Substitutions in an Antibody Fv Facing an ArsR-Family Transcriptional Regulator

The target is a transcriptional regulator of the ArsR family from Desulfobulbaceae, possibly one domain of it: MRIYDLVMKDIADILKGLSEEVRLRLLLLLHRHGELCVCELIGALGLPQSTISRHLAYLKHSGWVTGSRRGAWMHYRLAPNPEPLRREILSALAGEAKNRAEVQQDEVNLALYLQNKTNQERCR
The starting antibody Fv, with heavy chain (HC) and light chain (LC) each numbered sequentially from its first residue: VH: DVQLQESGPSLVKPSQTLSLTCSVTGDSVRIGEWSWIRKFPGNRLEYMGYVDLLDDTYYNPSLKSRISITRDTSKNQYYLDLNSVTTEDTATYYCANGTLEYWGQGTLVTVSA VL: DIVLTQSPATLSVTPGNSVSLSCRASQSINVMLHWYQQKSHESPRLLIKYASIRASGIPSRFSGSGSGTDFTLSINSVETEDFGMYFCQQDNNEPLTFGGGTKLEIK

Backbone model:
Amino acid sequence: MRIYDLVMKDIADILKGLSEEVRLRLLLLLHRHGELCVCELIGALGLPQSTISRHLAYLKHSGWVTGSRRGAWMHYRLAPNPEPLRREILSALAGEAKNRAEVQQDEVNLALYLQNKTNQERCR
Amino acid sequence: DVQLQESGPSLVKPSQTLSLTCSVTGDSVRIGEWSWIRKFPGNRLEYMGYVDLLDDTYYNPSLKSRISITRDTSKNQYYLDLNSVTTEDTATYYCANGTLEYWGQGTLVTVSA
Amino acid sequence: DIVLTQSPATLSVTPGNSVSLSCRASQSINVMLHWYQQKSHESPRLLIKYASIRASGIPSRFSGSGSGTDFTLSINSVETEDFGMYFCQQDNNEPLTFGGGTKLEIK
Repeated sequence: MRIYDLVMKDIADILKGLSEEVRLRLLLLLHRHGELCVCELIGALGLPQSTISRHLAYLKHSGWVTGSRRGAWMHYRLAPNPEPLRREILSALAGEAKNRAEVQQDEVNLALYLQNKTNQERCR
Repeated sequence: DVQLQESGPSLVKPSQTLSLTCSVTGDSVRIGEWSWIRKFPGNRLEYMGYVDLLDDTYYNPSLKSRISITRDTSKNQYYLDLNSVTTEDTATYYCANGTLEYWGQGTLVTVSA
Repeated sequence: DIVLTQSPATLSVTPGNSVSLSCRASQSINVMLHWYQQKSHESPRLLIKYASIRASGIPSRFSGSGSGTDFTLSINSVETEDFGMYFCQQDNNEPLTFGGGTKLEIK
């Protein structure tokens, strides 16, 4: 990484990646849980698959997450070794978000989804 | 499957540092949060703290000046150091993931002269 | 710190009977209350998440209820494998805290 890599447009693009409620919620789930498959993220947020996939693609393109295929399933995680700006933003968001009702509800919904996972539900 | 296993000494003298290792398989300590919990004689459980993927830490205020939790992503391990122990630190120590769903088997550490 | 008070401290039951275990929080924790079982010489096992959601693989005879400050773990038709310690735990506020436990023992 070049010392001069981040011009003001790059900083703006990093922040724009987080300027959507859905994307903030996806990041916070990944921060807490490490790695989740796309079906688990859909179950947690209760939004259409196309919406979740579009926001994950945006987060991937903007450098916030990485995806990998594990067998038949796509899994997502926070991008490893974030640069200092992303690191500080993530730390601040994680600290702030723990008290938010929307985040608590996403965690409850994820738990409900996982309760049924052993009952033949699968991440597609 | 995620598995965690504690290792370290079973006996530590007062005033020394208690150092434990948690070895993780089936998951990576590079992501998520990784916790330590202890259980005192008499069945009282205490959450001690965690280290996360950014090397940010949370420490229970009751332990803040004595506790350090760190990780080594190349070995897929994370560690507990508890300084200046007393006999009151005698407990079974557990490592666990951040959601406290997966726990190690626990290791009894006795602090005595 | 949020104090979780579990009662009774010890509960003696004949297998086949049903029991309820209580956990009371010192202030509202919404539904951010979890239940664990710990048998002798074993690590804690997560039973119930978020007051009422069974963890994976937990038999349906275990159920949880409550919100705010008062929470209950119910075991319908206790089996011999159910004897041991039961702990509640909250993660609404840091530090995370545990209740003092209820020992479920054979009558």
The structures and effects described here are all computed from a structural model; they are likely, but no experiment has verified them.

1. The first candidate carries HC T99Y, in CDR-H3. In the starting design, T99 only grazes target residues R32 and H33. T99Y is likely, relative to the best design so far, neutral for binding the target, so the starting design stays in place. In the model, Y99 lies against R32 and H33 and hydrogen-bonds to H33 and E107. Meanwhile, LC D91 loses its salt bridge with R32. The new contacts may simply pay for the lost charge pair.

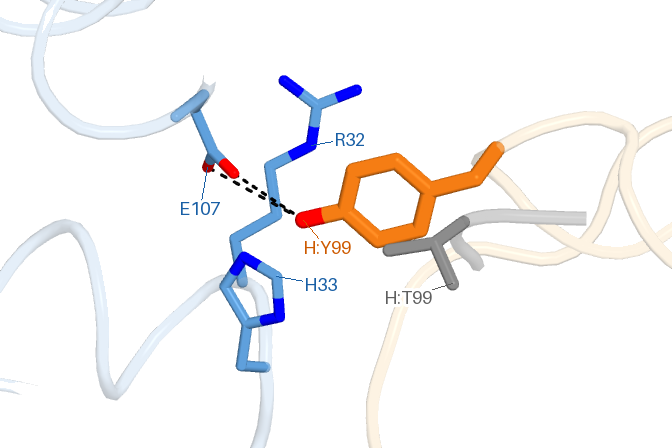
HC T99Y, with the old side chain in gray, the new one in orange and target residues R32, H33 and E107 in blue. Only one of the repeated predictions is pictured each time, with dashes for its possible hydrogen bonds; the text follows the consensus of the predictions, so the two can differ.

2. The next candidate carries LC Y50W, in CDR-L2. Y50 rests against target residues E107, V108 and A111. It seems, from the prediction, that the Y50W variant binds the target far less strongly than the best design so far, and it is set aside. The model does not place this variant reliably, so there are no new contacts to interpret. Tryptophan is larger than tyrosine, and one possibility is that this part of the interface has no room for it.

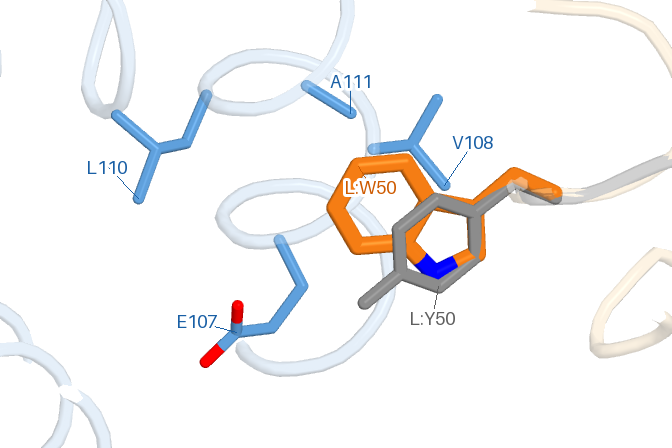
LC Y50W, laid onto the earlier design's pose, with target residues E107, V108, L110 and A111.

3. This candidate carries HC D56H, in CDR-H2. D56 hydrogen-bonds to target S91. Owing to D56H, the complex is predicted to weaken, and the substitution is dropped. H56 keeps the hydrogen bond to S91 and even gains contact surface there. Around it, HC L53 trades target L78 for L90, HC L54 leaves P82, and HC T99 settles against R32. Since the hydrogen bond survives, the likelier loss is aspartate's negative charge, which should suit a surface that includes target R87.

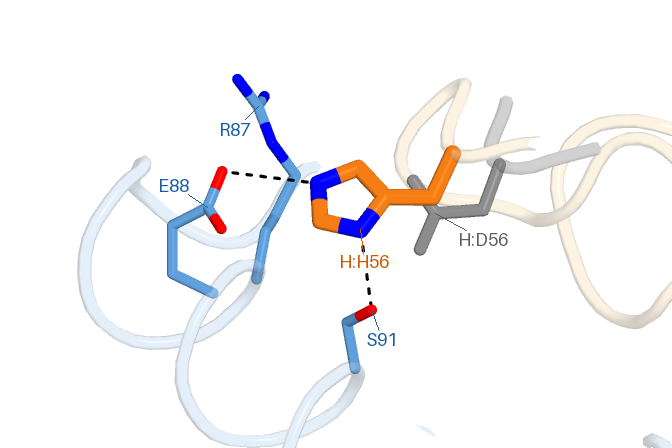
HC D56H, with target residues R87, E88 and S91.

4. Here three substitutions come together: HC L53I/D55S and LC E94D. L53 sits against target H31 and L78, D55 scarcely reaches R87, and LC E94 forms a salt bridge with K98. The binder with these three should, by prediction, bind the target less avidly than the best design so far, which remains the starting design. Yet the listed contacts do not change: I53 still meets H31 and L78, S55 still hovers near R87, and D94 still pairs with K98. The contacts therefore do not explain the result, and the trial cannot say which substitution is responsible.

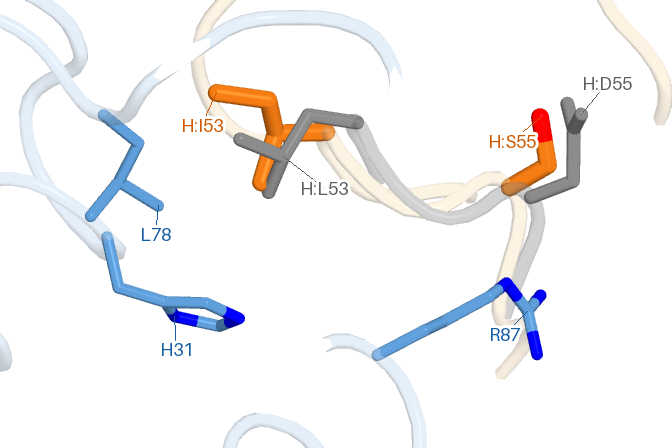
HC L53I/D55S, with target residues H31, L78 and R87.

5. Change: HC L53M/T99Y with LC R54Y. In the starting design, L53 touches target H31 and L78, T99 grazes R32 and H33, and R54 offers only a backbone hydrogen bond to Q115. Predicted effect on the binder's hold on the target: tighter. This candidate becomes the best design so far. M53 keeps both of its neighbors, and Y99 reaches R32, H33 and E107, with hydrogen bonds to the last two. Y54 keeps the backbone hydrogen bond and adds side-chain contact with Q115. HC L54 leaves P82, and LC D91 again gives up its salt bridge with R32. Because T99Y alone was predicted to be neutral, the gain probably involves L53M, R54Y or the combination, but nothing here separates them.

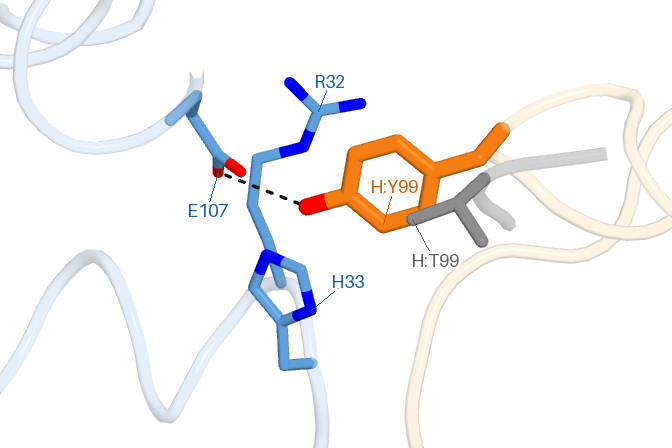
HC T99Y, with target residues R32, H33 and E107.

6. The next candidate carries HC G32A, in CDR-H1, where G32 lies close to target H31 and R32 with little real contact. G32A is likely, relative to the best design so far, beneficial for binding the target, and it is carried forward. A32 now comes near H31, R32, H33 and G34, though still lightly. HC I31 gains contact with R77, while LC K49 loses its contact with A111. The added methyl group is small enough to fill a little space without crowding, which may be why it helps.

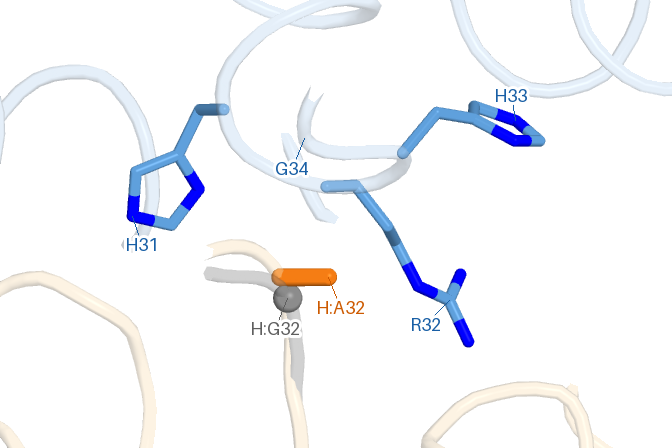
HC G32A, with target residues H31, R32, H33 and G34.

7. This candidate combines three light-chain substitutions, V31Y/Y54S/E94H. V31 merely brushes target V108, Y54 holds Q115 through its backbone and its ring, and E94 lies near K98 with only slight contact in this model. It seems that the V31Y/Y54S/E94H variant is predicted to bind the target far less strongly than the best design so far, so it goes no further. Y31 gains a hydrogen bond to Q105 and leans on V108. S54, however, keeps only a faint touch on Q115, and H94 is no closer to K98 than E94 was. The smaller serine's lost grip on Q115 is a plausible cause, though the three effects are not isolated.

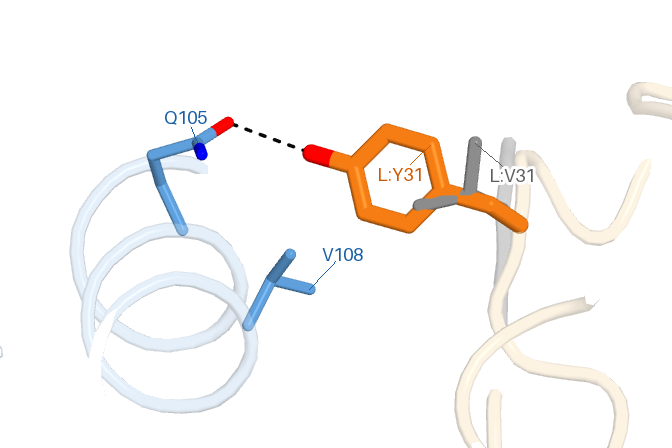
LC V31Y, with target residues Q105 and V108.

8. Position 32 of the heavy chain returns with HC A32L. A32 makes light contact with target H31, R32, H33 and G34. Owing to A32L, the complex is predicted to weaken greatly, and A32 is kept. L32 presses against H33, and LC K49 recovers its contact with A111. In exchange, HC I31 loses G34 and R77, and HC D52 loses its hydrogen bond to H31. Leucine's extra bulk probably pushes neighboring contacts out of place.

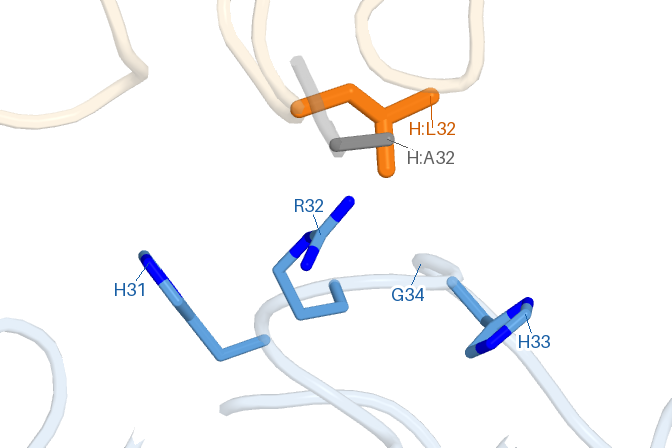
HC A32L, with target residues H31, R32, H33 and G34.

9. The next candidate carries HC Y99L. Y99 lies against target R32, H33 and E107 and hydrogen-bonds to all three in this model. The binder with Y99L should, by prediction, bind the target about as avidly as the best design so far, which stays unchanged. L99 retains R32 and H33 but gives up E107 and every hydrogen bond. LC D91 regains its salt bridge with R32, and this restored charge pair may offset what the tyrosine took with it.

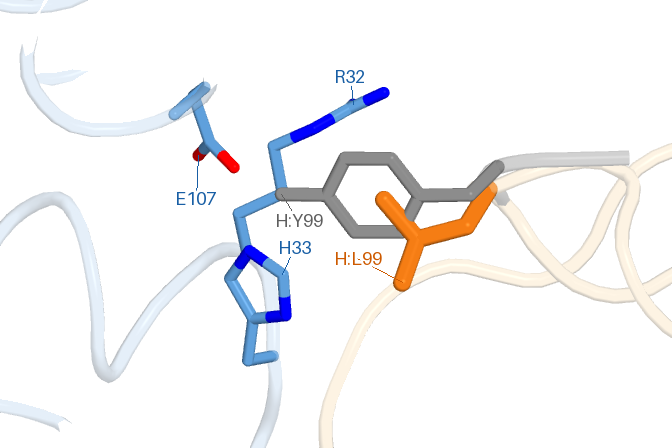
HC Y99L, with target residues R32, H33 and E107.

10. Change: HC V29R, in CDR-H1, where V29 has no steady contact with the target. Predicted effect on the binder's hold on the target: tighter. The substitution is carried forward. R29 forms a salt bridge with target E35, lies against E35 and R70, and shares a backbone-to-backbone hydrogen bond with E35. The neighboring HC R30 also gains a salt bridge, with E40. There are costs: R29 sits near the like charge of R70, and HC I31 loses G34 and R77. The attraction between arginine and the acidic E35 probably outweighs them.

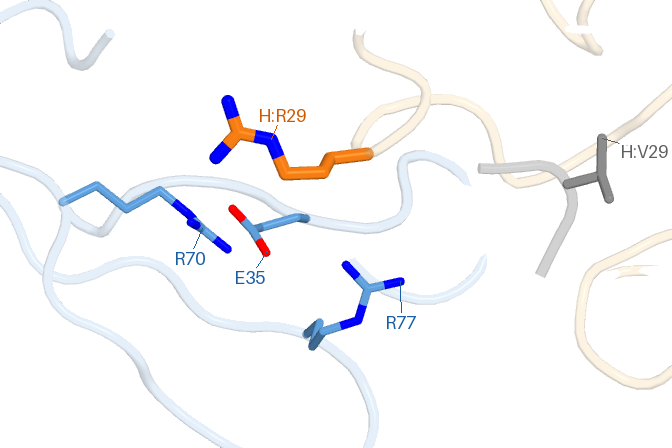
HC V29R, with the old binder laid onto the new pose and target residues E35, R70 and R77.

11. This candidate carries HC G98S, in CDR-H3. G98 makes no lasting contact with the target. G98S is likely, relative to the best design so far, neutral for binding the target, and glycine stays. The serine side chain does form a hydrogen bond to the backbone of target R32. That may bring little net gain because serine would otherwise hydrogen-bond to water.

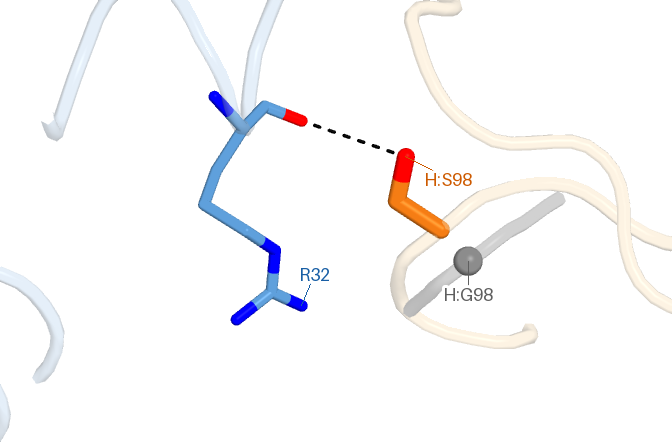
HC G98S, with target residue R32.

12. Three neighbors in CDR-H1 change at once: HC R29L/R30H/A32I. R29 pairs with target E35 and lies beside R70, R30 forms a salt bridge with E40, and A32 rests against R32 and H33. It seems that the R29L/R30H/A32I variant is predicted to bind the target far less strongly than the best design so far, and it is rejected. L29 keeps only a backbone hydrogen bond, now to R77. H30 meets E35 and hydrogen-bonds to R124, I32 spreads over H31, R32, H33 and G34, and LC K49 reaches A111. HC D52 loses its hydrogen bond to H31, and HC M53 loses its contact with the same residue. Losing the charge pair between R29 and E35 probably hurts, but the individual shares remain unknown.

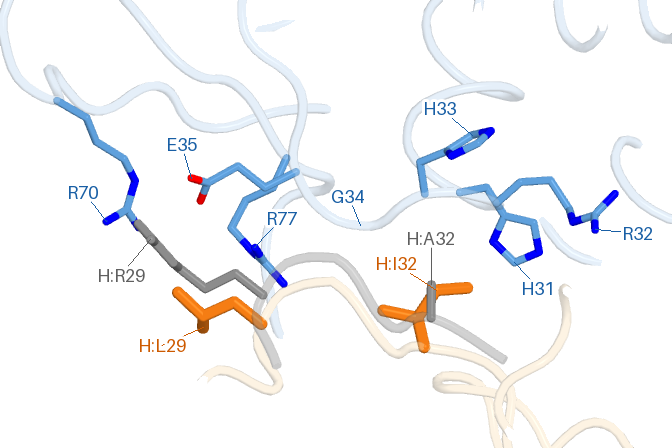
HC R29L/A32I, with target residues H31, R32, H33, G34, E35, R70 and R77.

13. The light chain's position 50 comes up again with LC Y50N. Y50 still rests against target E107, V108 and A111. Owing to Y50N, the complex is predicted to weaken, so tyrosine stays. N50 reaches only V108. Asparagine is smaller and lacks an aromatic ring, so it probably cannot cover the surface that tyrosine does.

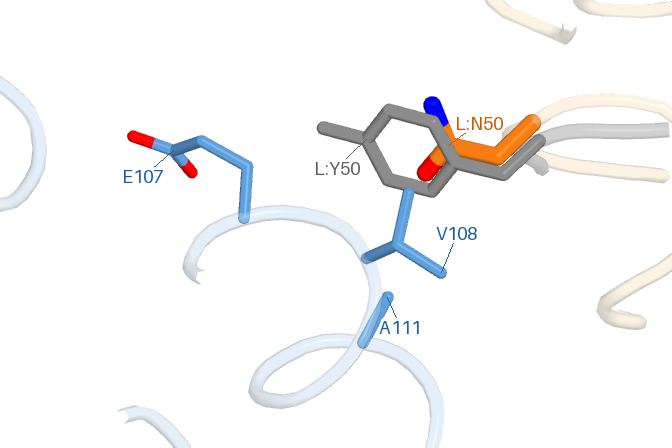
LC Y50N, with target residues E107, V108 and A111.

14. The next candidate carries HC R30T. R30 forms a salt bridge with target E40. The binder with R30T should, by prediction, bind the target about as avidly as the best design so far, and R30 is retained. T30 has no charge to offer E40 and only skims H33 and E35. The lost bridge may have been worth little because pairing two charges also means stripping water from them.

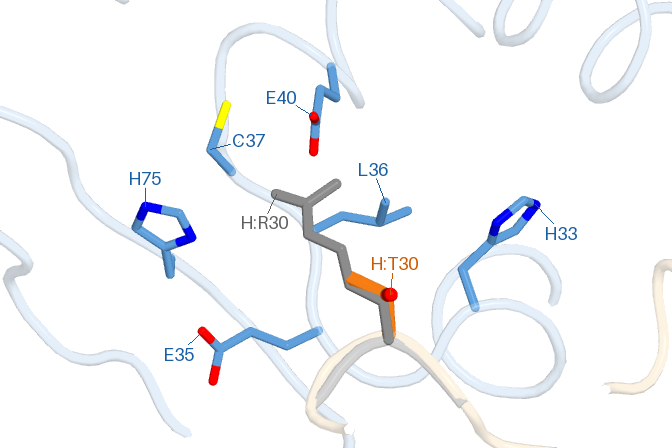
HC R30T, with target residues H33, E35, L36, C37, E40 and H75.

15. Change: HC E33A/Y99N with LC I29V. E33 forms a salt bridge with target R32, Y99 touches R32, H33 and E107 and hydrogen-bonds to the last two, and LC I29 has no steady contact with the target. Predicted effect on the binder's hold on the target: neither tighter nor looser. The best design so far therefore stands. A33 makes no lasting contact, N99 just reaches H33, and V29 is as remote as I29 was. LC D91 once more forms a salt bridge with R32, which may replace the negative charge lost with E33.

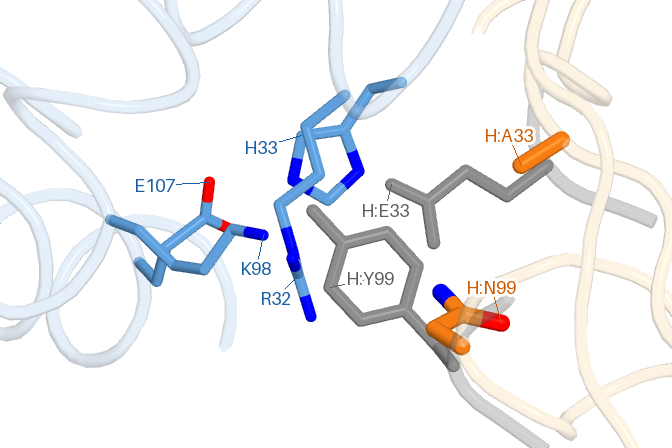
HC E33A/Y99N, with target residues R32, H33, K98 and E107.

The best design overall is the one reached with HC V29R. It carries HC V29R/G32A/L53M/T99Y and LC R54Y, and is predicted to bind the target far more strongly than the starting design: VH: DVQLQESGPSLVKPSQTLSLTCSVTGDSRRIAEWSWIRKFPGNRLEYMGYVDMLDDTYYNPSLKSRISITRDTSKNQYYLDLNSVTTEDTATYYCANGYLEYWGQGTLVTVSA VL: DIVLTQSPATLSVTPGNSVSLSCRASQSINVMLHWYQQKSHESPRLLIKYASIYASGIPSRFSGSGSGTDFTLSINSVETEDFGMYFCQQDNNEPLTFGGGTKLEIK

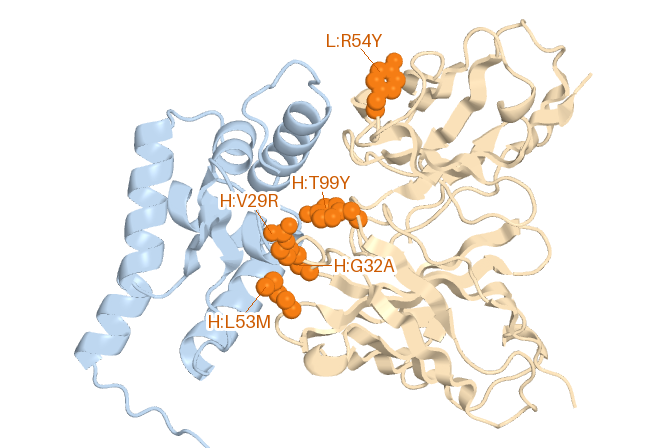
The whole final complex, with the target in pale blue, the binder in pale orange and the side chains that differ from the start as orange spheres.

What this target wants from a binder, as far as these predictions go, is charge matched to charge at a few points and well-sized side chains between them. In CDR-H1, they favor arginine at HC 29, opposite the acidic E35, and a small alanine at HC 32. Leucine at HC 32 is best avoided, and isoleucine appeared only in a losing combination. HC 30 looks tolerant, since threonine did as well as arginine.

In CDR-H2, the predictions favor keeping aspartate at HC 56, which in the final model hydrogen-bonds to S91 and forms a salt bridge with R87; histidine cost binding. HC 53 faces H31 and L78 and seems to want a hydrophobic side chain. Methionine arrived in a winning combination and isoleucine in a losing one, so neither is proven alone. In CDR-H3, HC 99 is forgiving: threonine, tyrosine and leucine came out about level, with LC D91 able to engage R32 when tyrosine is absent.

On the light chain, LC 50 calls for tyrosine against E107, V108 and A111; both the larger tryptophan and the smaller asparagine are predicted to be worse. Tyrosine at LC 54 looks useful beside Q115, and an acidic residue at LC 94 makes sense near K98, but both were tested only in combinations. The general lesson is to judge a substitution by what its neighbors lose as well as by what it gains: several new hydrogen bonds here brought no predicted improvement.